# Reading a Binding Surface: A Minibinder Against a Viral Tail Protein

The target is a tail protein from a viral metagenome, and the sequence shown may be only one of its domains.

Target sequence: MTVMDFLLEFSDAQNIAASTLSSGASVISSYVRDLGASEKDCFGVALTPDIGESGELEFNVQVAAVFTGAGAIVNAKLTTKASSATLSSGGTTLATLAIPALSAAGYRKSVKVPSGSVLQYIGVVYTASGGGLTAGTVDAWIGLDHEKTD

The binding site is built mostly from the target's loops. Hydrophobic residues (Val3, Phe6, Leu35, Phe43, Ile51), joined by strand residues Leu8, Leu57 and Leu144, lie among acidic ones (Asp5, Glu39, Glu53, Glu56), with the basic Arg33 nearby. A partner therefore meets greasy patches bordered by charge.

The binder is an 85-residue minibinder with one helix and six strands.

Starting binder: GRLFLHYNENGRRLRNYLREVASSSSPATVTGIVRDVRTKRRRRATATFYRDGDQLIAVIDGRRYRVKWMLAEKDNALLELEEVQ

Structure prediction before any mutation:
């Protein structure tokens, strides 16, 4: 293939249950991306970082290894924060994908990145509800909308 | 119109290159895949970047676009470009 679509990766087969992902616990994605401060000067661009305004970017989560844990639902929260990459404290959730327990490898959910301010740091915060997640690995990324071409 | 410009190589190096363009009067060319935001049609294109006041401008096929934002990382970059007069 001579043309590759954009991919901003947060997790690549990341083990989110290295310790049981219990109620009240969270795991931050392996990669937290630094989009730069919203300032006029870097490229002469007055940034209002609303990467969702076009409706063309999607947040994707895919099960890489099966999720286990009785009743557990993984909440993959696309999260942004101004001050640091520590997204699990004081971050703003942009979108949530809920993936149920026993989801098999290859199961995938997507949601369009919503319109709204995206702050300097963006990544994923994983939590579990309904029960503790005892095993599972995930892929997570933002990519271009594929509804029309794929 | 709006375009995405996808650079399928080291996007951080591209970002640094374009910062140098923004800080000087020297234009620079970048080749990548442009994608029309509305129609989703894609093609290879060469963009000429230069600073125009407080904006970074890309010229693609004789049309001028301002850079709205850039997402840049190790393996690629994506720019959203908005046409200007």
């Amino acid at each position: 293939m001579t043309v590759m679509d954009f991919l901003l990766e947060f997790s690549d087969a990341q083990n989110i249950a290295a310790s049981t992902l219990s109620s009240g616990a969270s795991v931050i994605s392996s990669y937290v991306r630094d989009l730069g401060a919203s300032e006029k000067d870097c490229f002469g661009v007055a940034l209002t970082p609303d990467i969702g305004e076009s409706g063309e970017l999607e947040f994707n989560v895919q099960v890489a290894a099966v999720f286990t844990g009785a009743g557990a639902i993984v909440n993959a929260k696309l999260t942004t924060k101004a001050s640091s990459a520590t997204l699990s404290s004081g971050g703003t959730t942009l979108a949530t994908l809920a993936i149920p327990a026993l989801s098999a490898a290859g199961y995938r959910k997507s949601v369009k990145v919503p319109s709204g301010s995206v702050l300097q740091y963006i990544g994923v915060v994983y939590t579990a509800s309904g029960g503790g997640l005892t095993a599972g690995t995930v892929d997570a990324w933002i990519g271009l909308d594929h509804e029309k071409t794929d | 119109g709006r375009l995405f410009l996808h650079y399928n190589e080291n996007g951080r190096r591209l970002r640094n290159y374009l910062r140098e363009v923004a800080s000087s009067s020297s234009p620079a060319t970048v080749t990548g895949i442009v994608r029309d935001v509305r129609t989703k049609r894609r093609r290879r294109a060469t963009a000429t970047f230069y600073r125009d006041g407080d904006q970074l401008i890309a010229v693609i096929d004789g049309r001028r676009y301002r850079v709205k934002w850039m997402l840049a990382e190790k393996d690629n970059a994506l720019l959203e470009l908005e046409e200007v007069q």

The structures and outcomes below are all computed: a model's judgement of the interface, not a laboratory measurement, decides how each substitution fared. Each trial is compared with the reference, the best design so far, which at first is the starting binder.

## The outer strands and the helix

Trial 1 was Glu80Tyr. In the binder's last strand, Glu80 sat near the target's Glu53, a residue of the same negative charge. The substitution was predicted to be neutral, and the reference stayed. Tyr80 lay against the target's Ser54; losing the like-charge pair and a charged side chain may have roughly balanced out.

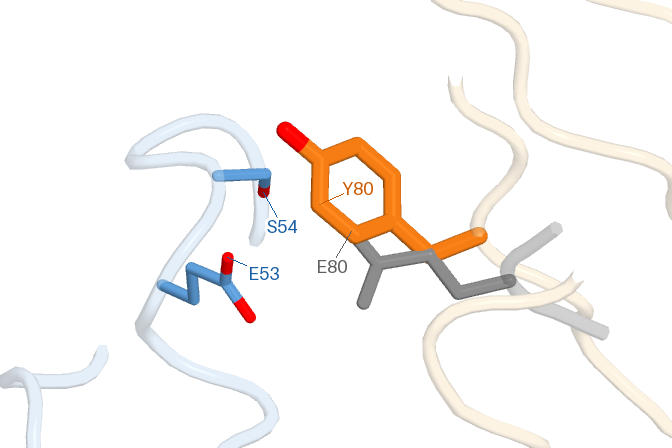
Glu80Tyr, with the old side chain in gray, the new one in orange, and the target's Glu53 and Ser54 in blue. Only one of the repeated predictions is pictured each time, with dashes for its possible hydrogen bonds; the description keeps to bonds found in a majority of the models.

Trial 2 was Glu73Ala. Glu73, in strand 5, formed a salt bridge with the target's Arg33 and lay against its Leu8. Predicted affinity was lower, so the reference was kept. The model placed Ala73 in no reliable position; alanine has no charge to pair with Arg33, which probably contributed.

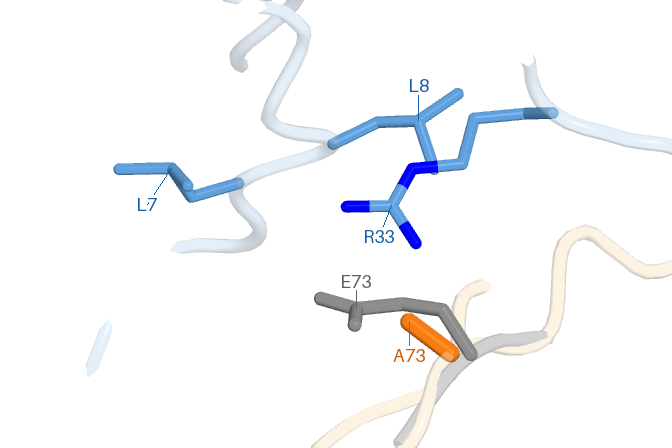
Glu73Ala, laid onto the earlier design's pose, beside the target's Leu7, Leu8 and Arg33.

Trial 3 was Leu18Glu, on the helix, where Leu18 had no steady contact with the target. The substitution was predicted to weaken binding, and the reference did not change. No dependable arrangement emerged for Glu18. The contacts do not explain the result, though a charge replacing a hydrophobic side chain may have disturbed its surroundings.

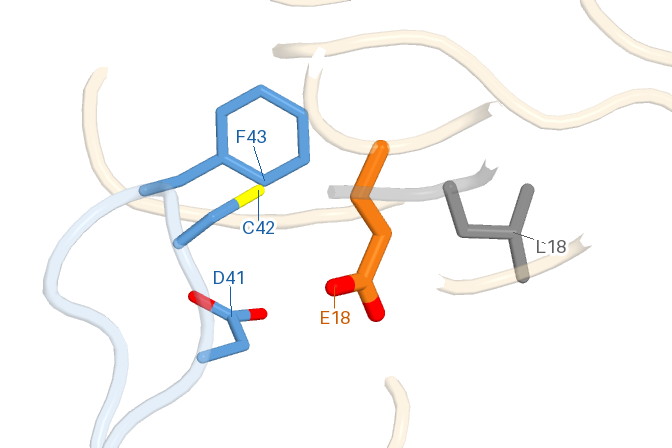
Leu18Glu, with the target's Asp41, Cys42 and Phe43.

Trial 4 combined Arg12Phe, on the helix, with Val37Leu, in a loop. Arg12 had no steady target contact, while Val37 lay against the target's Glu56. The modelled interface improved, and the double variant became the reference. Phe12 also lacked a steady contact, and Leu37 kept the one with Glu56. Nearby, the binder's Arg35 gained a salt bridge with Glu56 but lost a hydrogen bond to the backbone of the target's Asp145, and Lys40 lost its salt bridge with Asp145. The gain cannot be assigned to either substitution.

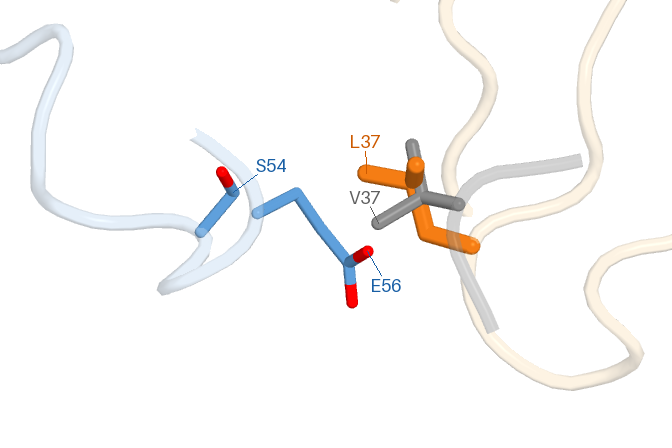
Val37Leu, near the target's Ser54 and Glu56.

Trial 5 was Asn76His, in the last strand, where Asn76 lay against the target's Phe6. The predicted effect was negative, and the reference was retained. His76 touched both Phe6 and Leu7 of the target and hydrogen-bonded to Leu7's backbone. More contacts did not bring a better prediction; the bulkier ring may have fitted poorly.

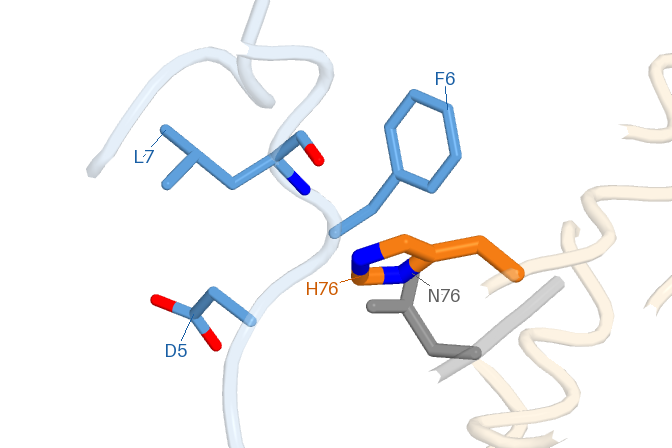
Asn76His, with the target's Asp5, Phe6 and Leu7.

## The central tryptophan and the charged edge

Trial 6 was Trp69Asp. In strand 5, Trp69 covered the target's Pro49, Ile51 and Leu57. The modelled interface deteriorated sharply, and the reference held. Asp69 had no confidently modelled position. A small, charged side chain is a poor substitute for a broad aromatic one over a hydrophobic patch, the likely reason for the loss.

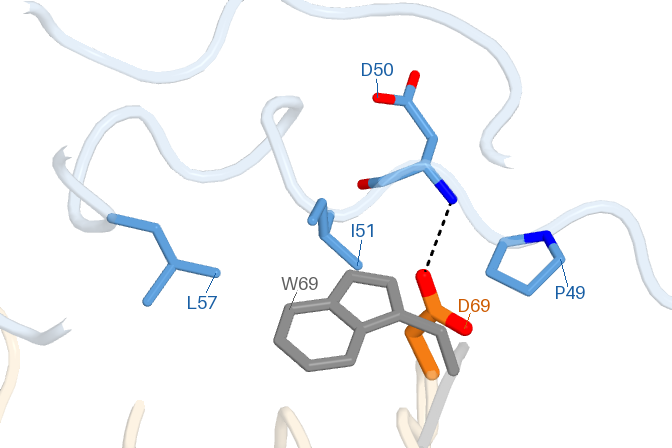
Trp69Asp, with the target's Pro49, Asp50, Ile51 and Leu57.

Trial 7 returned to position 80 with Glu80Ile, again replacing the side chain near the target's Glu53. The substitution was predicted to be strongly deleterious and was not carried forward. The model gave no trustworthy placement for Ile80. An aliphatic side chain probably gains little beside the polar Glu53 and Ser54, although that alone hardly accounts for so large a drop.

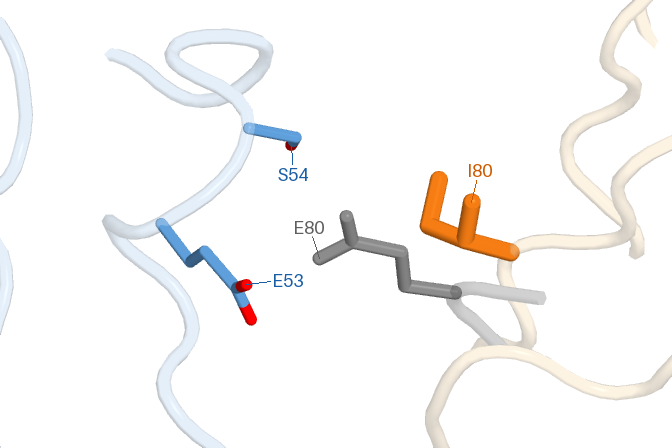
Glu80Ile, beside the target's Glu53 and Ser54.

Trial 8 was Glu80Leu, at the same charged edge. Predicted affinity was lower, though the fall was less severe than with isoleucine, and the reference remained. Leu80 only grazed the target's Glu53, consistent with a hydrophobic side chain finding little to hold there.

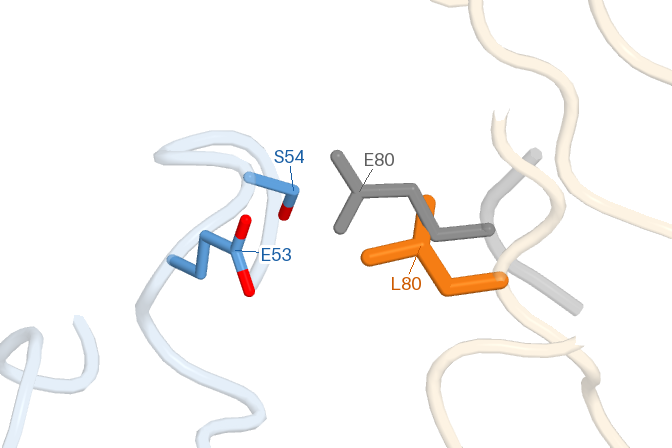
Glu80Leu, with the target's Glu53 and Ser54.

## The first strand and its neighbors

Trial 9 was Phe4Ile. Phe4, in the first strand, lay against the target's Glu56, Leu57 and Leu144. The substitution was predicted to weaken binding, leaving the reference as it was. Ile4 kept only a marginal contact with Leu144, so the loss of aromatic surface is a plausible cause.

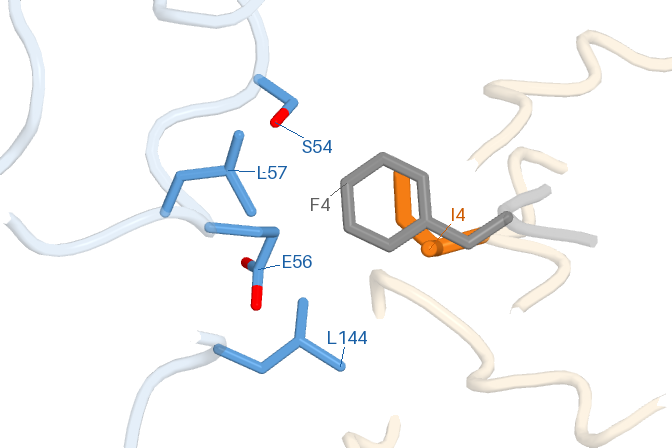
Phe4Ile, with the target's Ser54, Glu56, Leu57 and Leu144.

Trial 10 paired Phe4Pro with Leu37Ile. Phe4 had the contacts just described, and Leu37 lay against the target's Glu56. The predicted effect was strongly negative, and neither substitution was adopted. Neither new residue had a confident placement. Proline lacks phenylalanine's aromatic surface and can disrupt a strand, but the pairing leaves the share of each substitution unknown.

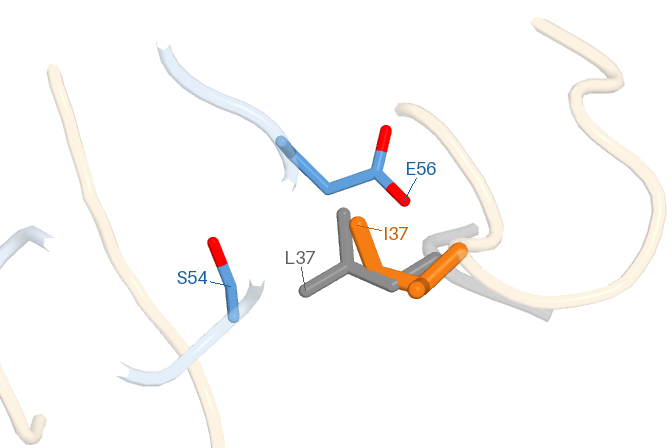
Leu37Ile, laid onto the earlier design's pose, near the target's Ser54 and Glu56.

Trial 11 was Leu56Trp, in strand 4, where Leu56 lay against the target's Phe43. The substitution was predicted to be neutral, and the reference stayed in place. Trp56 kept the Phe43 contact, which suggests that either hydrophobic side chain can serve there.

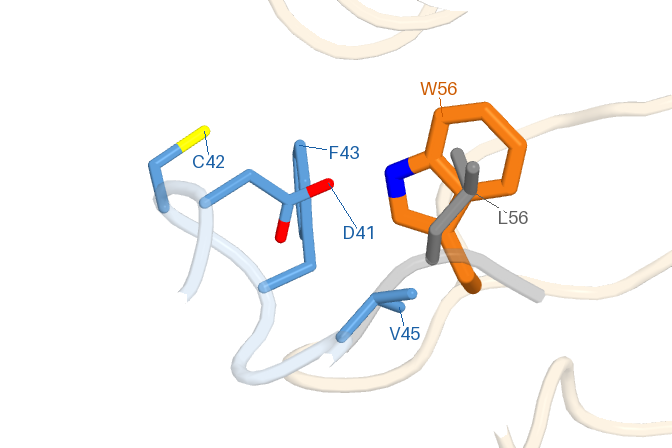
Leu56Trp, with the target's Asp41, Cys42, Phe43 and Val45.

Trial 12 was Ile33Lys, in strand 2, where Ile33 made only slight contact with the target's Val3. Predicted affinity was essentially unchanged, and the reference was kept. Lys33 made an equally slight contact with the target's Met4; with so little at stake on either side, the tolerance is unsurprising.

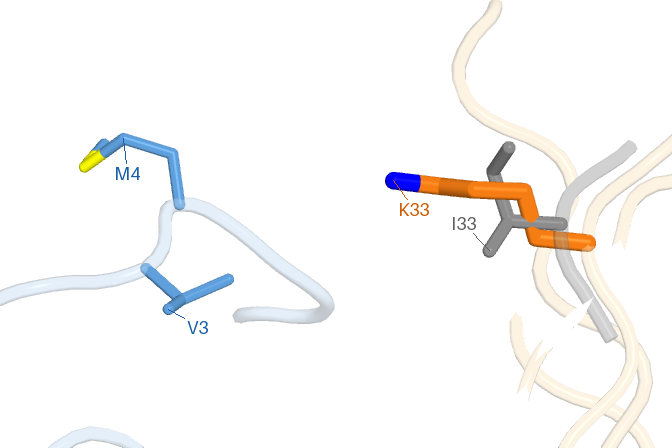
Ile33Lys, with the target's Val3 and Met4.

## Position 76 and the helix face

Trial 13 was Asn76Gln, again replacing the side chain against the target's Phe6. The substitution was predicted to strengthen binding greatly, and it became part of the reference. Gln76 kept Phe6 and hydrogen-bonded to the backbone of the target's Leu7. The whole pose also shifted: the binder's Phe12 now met the target's Leu35 and Gly36, and Arg15 hydrogen-bonded to Leu35's backbone, while salt bridges from Arg2 to Glu53 and Arg35 to Glu56 were lost, as was Leu71's contact with Leu8. Since His76 had made the same bond to Leu7 without benefit, that bond alone cannot explain the gain; the new helix contacts may have helped.

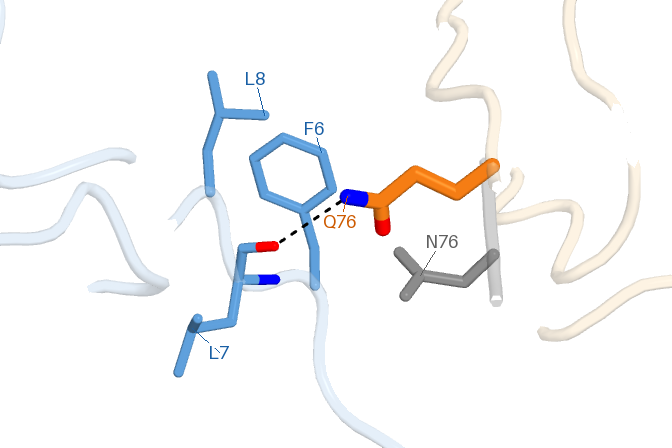
Asn76Gln, with the target's Phe6, Leu7 and Leu8.

Trial 14 combined Arg19Ala, on the helix, with Gln76His. Arg19 lay against the target's Glu39, and Gln76 had the Phe6 and Leu7 contacts just described. The modelled interface deteriorated greatly, and the reference was left intact. His76 preserved both contacts, whereas Ala19 only brushed the target's Cys42. Arg15 exchanged its bond to Leu35's backbone for a salt bridge with Glu39, and Trp69 lost its contacts with Asp50. Removing Arg19's positive charge near Glu39 may have hurt, but the two effects cannot be separated.

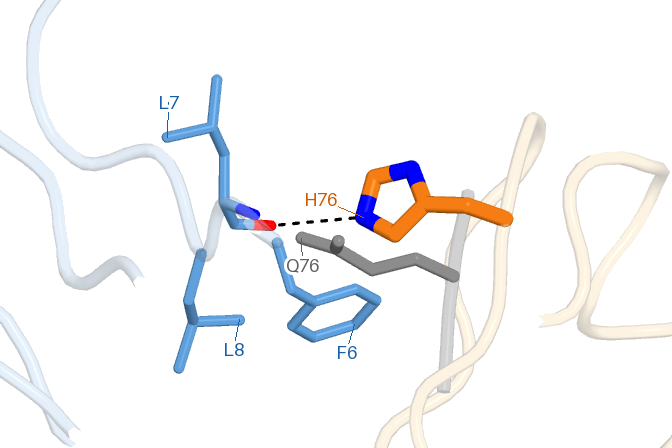
Gln76His, with the target's Phe6, Leu7 and Leu8.

## The strand 3 edge and the core of strand 5

Trial 15 was Arg42Val. In strand 3, Arg42 lay against the target's Val3 and formed a salt bridge with its Asp5. The predicted effect was positive, and Val42 joined the reference. It lay against the target's Thr2 and Val3, while the binder's Phe4 and His6 both gained contact with Met4. Ile33 moved from Val3 to Thr2. Hydrophobic contact here apparently outweighed the lost salt bridge.

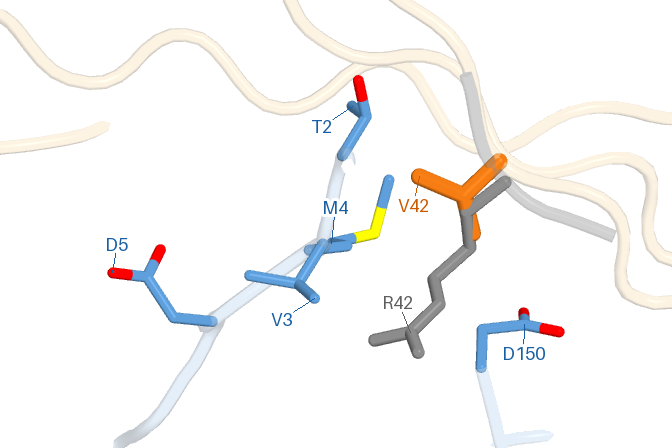
Arg42Val, with the target's Thr2, Val3, Met4, Asp5 and Asp150.

Trial 16 joined Asp54Leu, in a loop, to Leu71Ile, in strand 5. Asp54 just reached the target's Phe43; Leu71 lay against its Leu8, Leu35 and Ile51. Predicted affinity was much lower, and the pair was set aside. Leu54 touched Phe43 just as lightly, but Ile71 kept only Ile51. Isoleucine's different shape may fill this pocket less well, though the test does not isolate it.

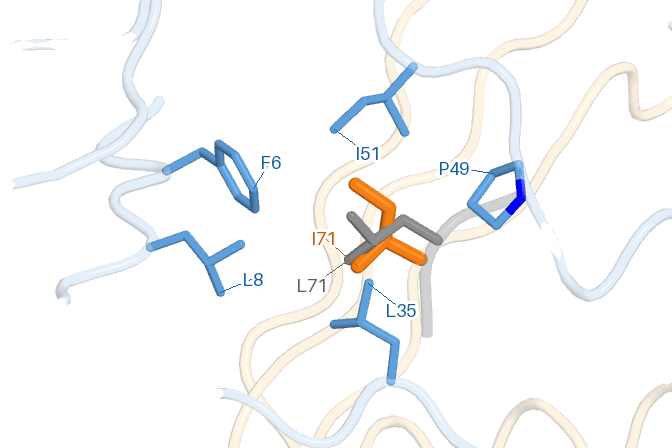
Leu71Ile, with the target's Phe6, Leu8, Leu35, Pro49 and Ile51.

Trial 17 was Met70Leu, also in strand 5, where Met70 made faint contact with the target's Leu47 and Pro49. The substitution was predicted to be highly deleterious, and the reference was unchanged. Leu70 made faint contacts along the target from Pro49 to Ser54, but Val42 lost both Thr2 and Val3, and Ile33 lost Thr2. Those distant losses fit the decline; the contacts at position 70 itself do not explain it.

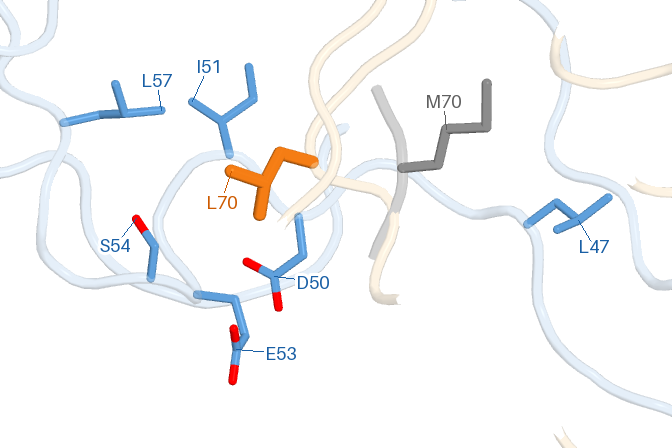
Met70Leu, with the target's Leu47, Asp50, Ile51, Glu53, Ser54 and Leu57.

Trial 18 combined Arg19His with Leu37Pro. Arg19 formed a salt bridge with the target's Glu39, and Leu37 lay against its Glu56. The pair was predicted to weaken binding severely and was not adopted. His19 hydrogen-bonded to the backbone of the target's Lys40 instead, Pro37 scarcely met Glu56, and Phe4 lost Met4, Ser54 and Leu57. Losing the Glu39 salt bridge and much of Phe4's contact may both matter; the cause remains shared.

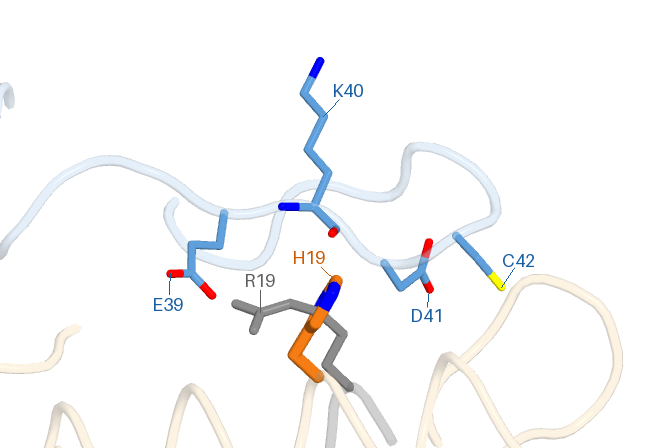
Arg19His, with the target's Glu39, Lys40, Asp41 and Cys42.

## The assembled interface

The best design overall was the one reached in trial 15. It carries Arg12Phe, Val37Leu, Asn76Gln and Arg42Val, and its predicted affinity is far higher than the starting binder's.

Final binder: GRLFLHYNENGFRLRNYLREVASSSSPATVTGIVRDLRTKRVRRATATFYRDGDQLIAVIDGRRYRVKWMLAEKDQALLELEEVQ

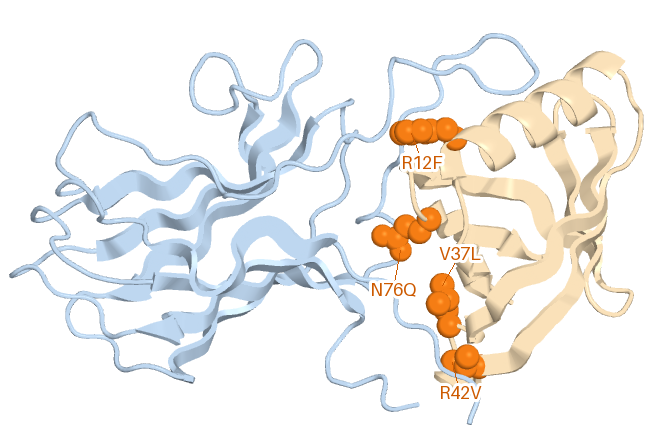
The whole final complex, with the target in pale blue, the binder in pale orange, and the side chains that differ from the start as orange spheres.

## What this target wants from a binder

The predictions favor broad hydrophobic contact, framed by well-placed charges. Trp69 over the target's Pro49 and Ile51, and Phe4 near Leu57 and Leu144, are the clearest anchors: aspartate at 69 and isoleucine at 4 were each predicted to be harmful alone. Leu71 appears to suit the pocket of Leu8, Leu35 and Ile51, although isoleucine was tested there only alongside another substitution.

At position 42, valine beside the target's Thr2 and Val3 was favored over arginine. At position 76, glutamine was favored over asparagine; histidine did worse than asparagine alone, and also failed to help in a pair. Met70 is worth keeping, even though its direct contacts are slight.

Charge pays where it has a partner. Glu73 facing the target's Arg33 is supported by the alanine result, and Arg19 facing Glu39 more tentatively, because both of its replacements came in pairs. At position 80, glutamate or tyrosine is preferable to isoleucine or leucine. Position 56 accepted leucine or tryptophan, and position 33 accepted isoleucine or lysine, before the later changes around them.

The predictions advise against a charge at position 18. They also urge caution with proline at 4 or 37, though neither was tested alone. The separate value of Phe12 and Leu37 is likewise unsettled, since they entered together.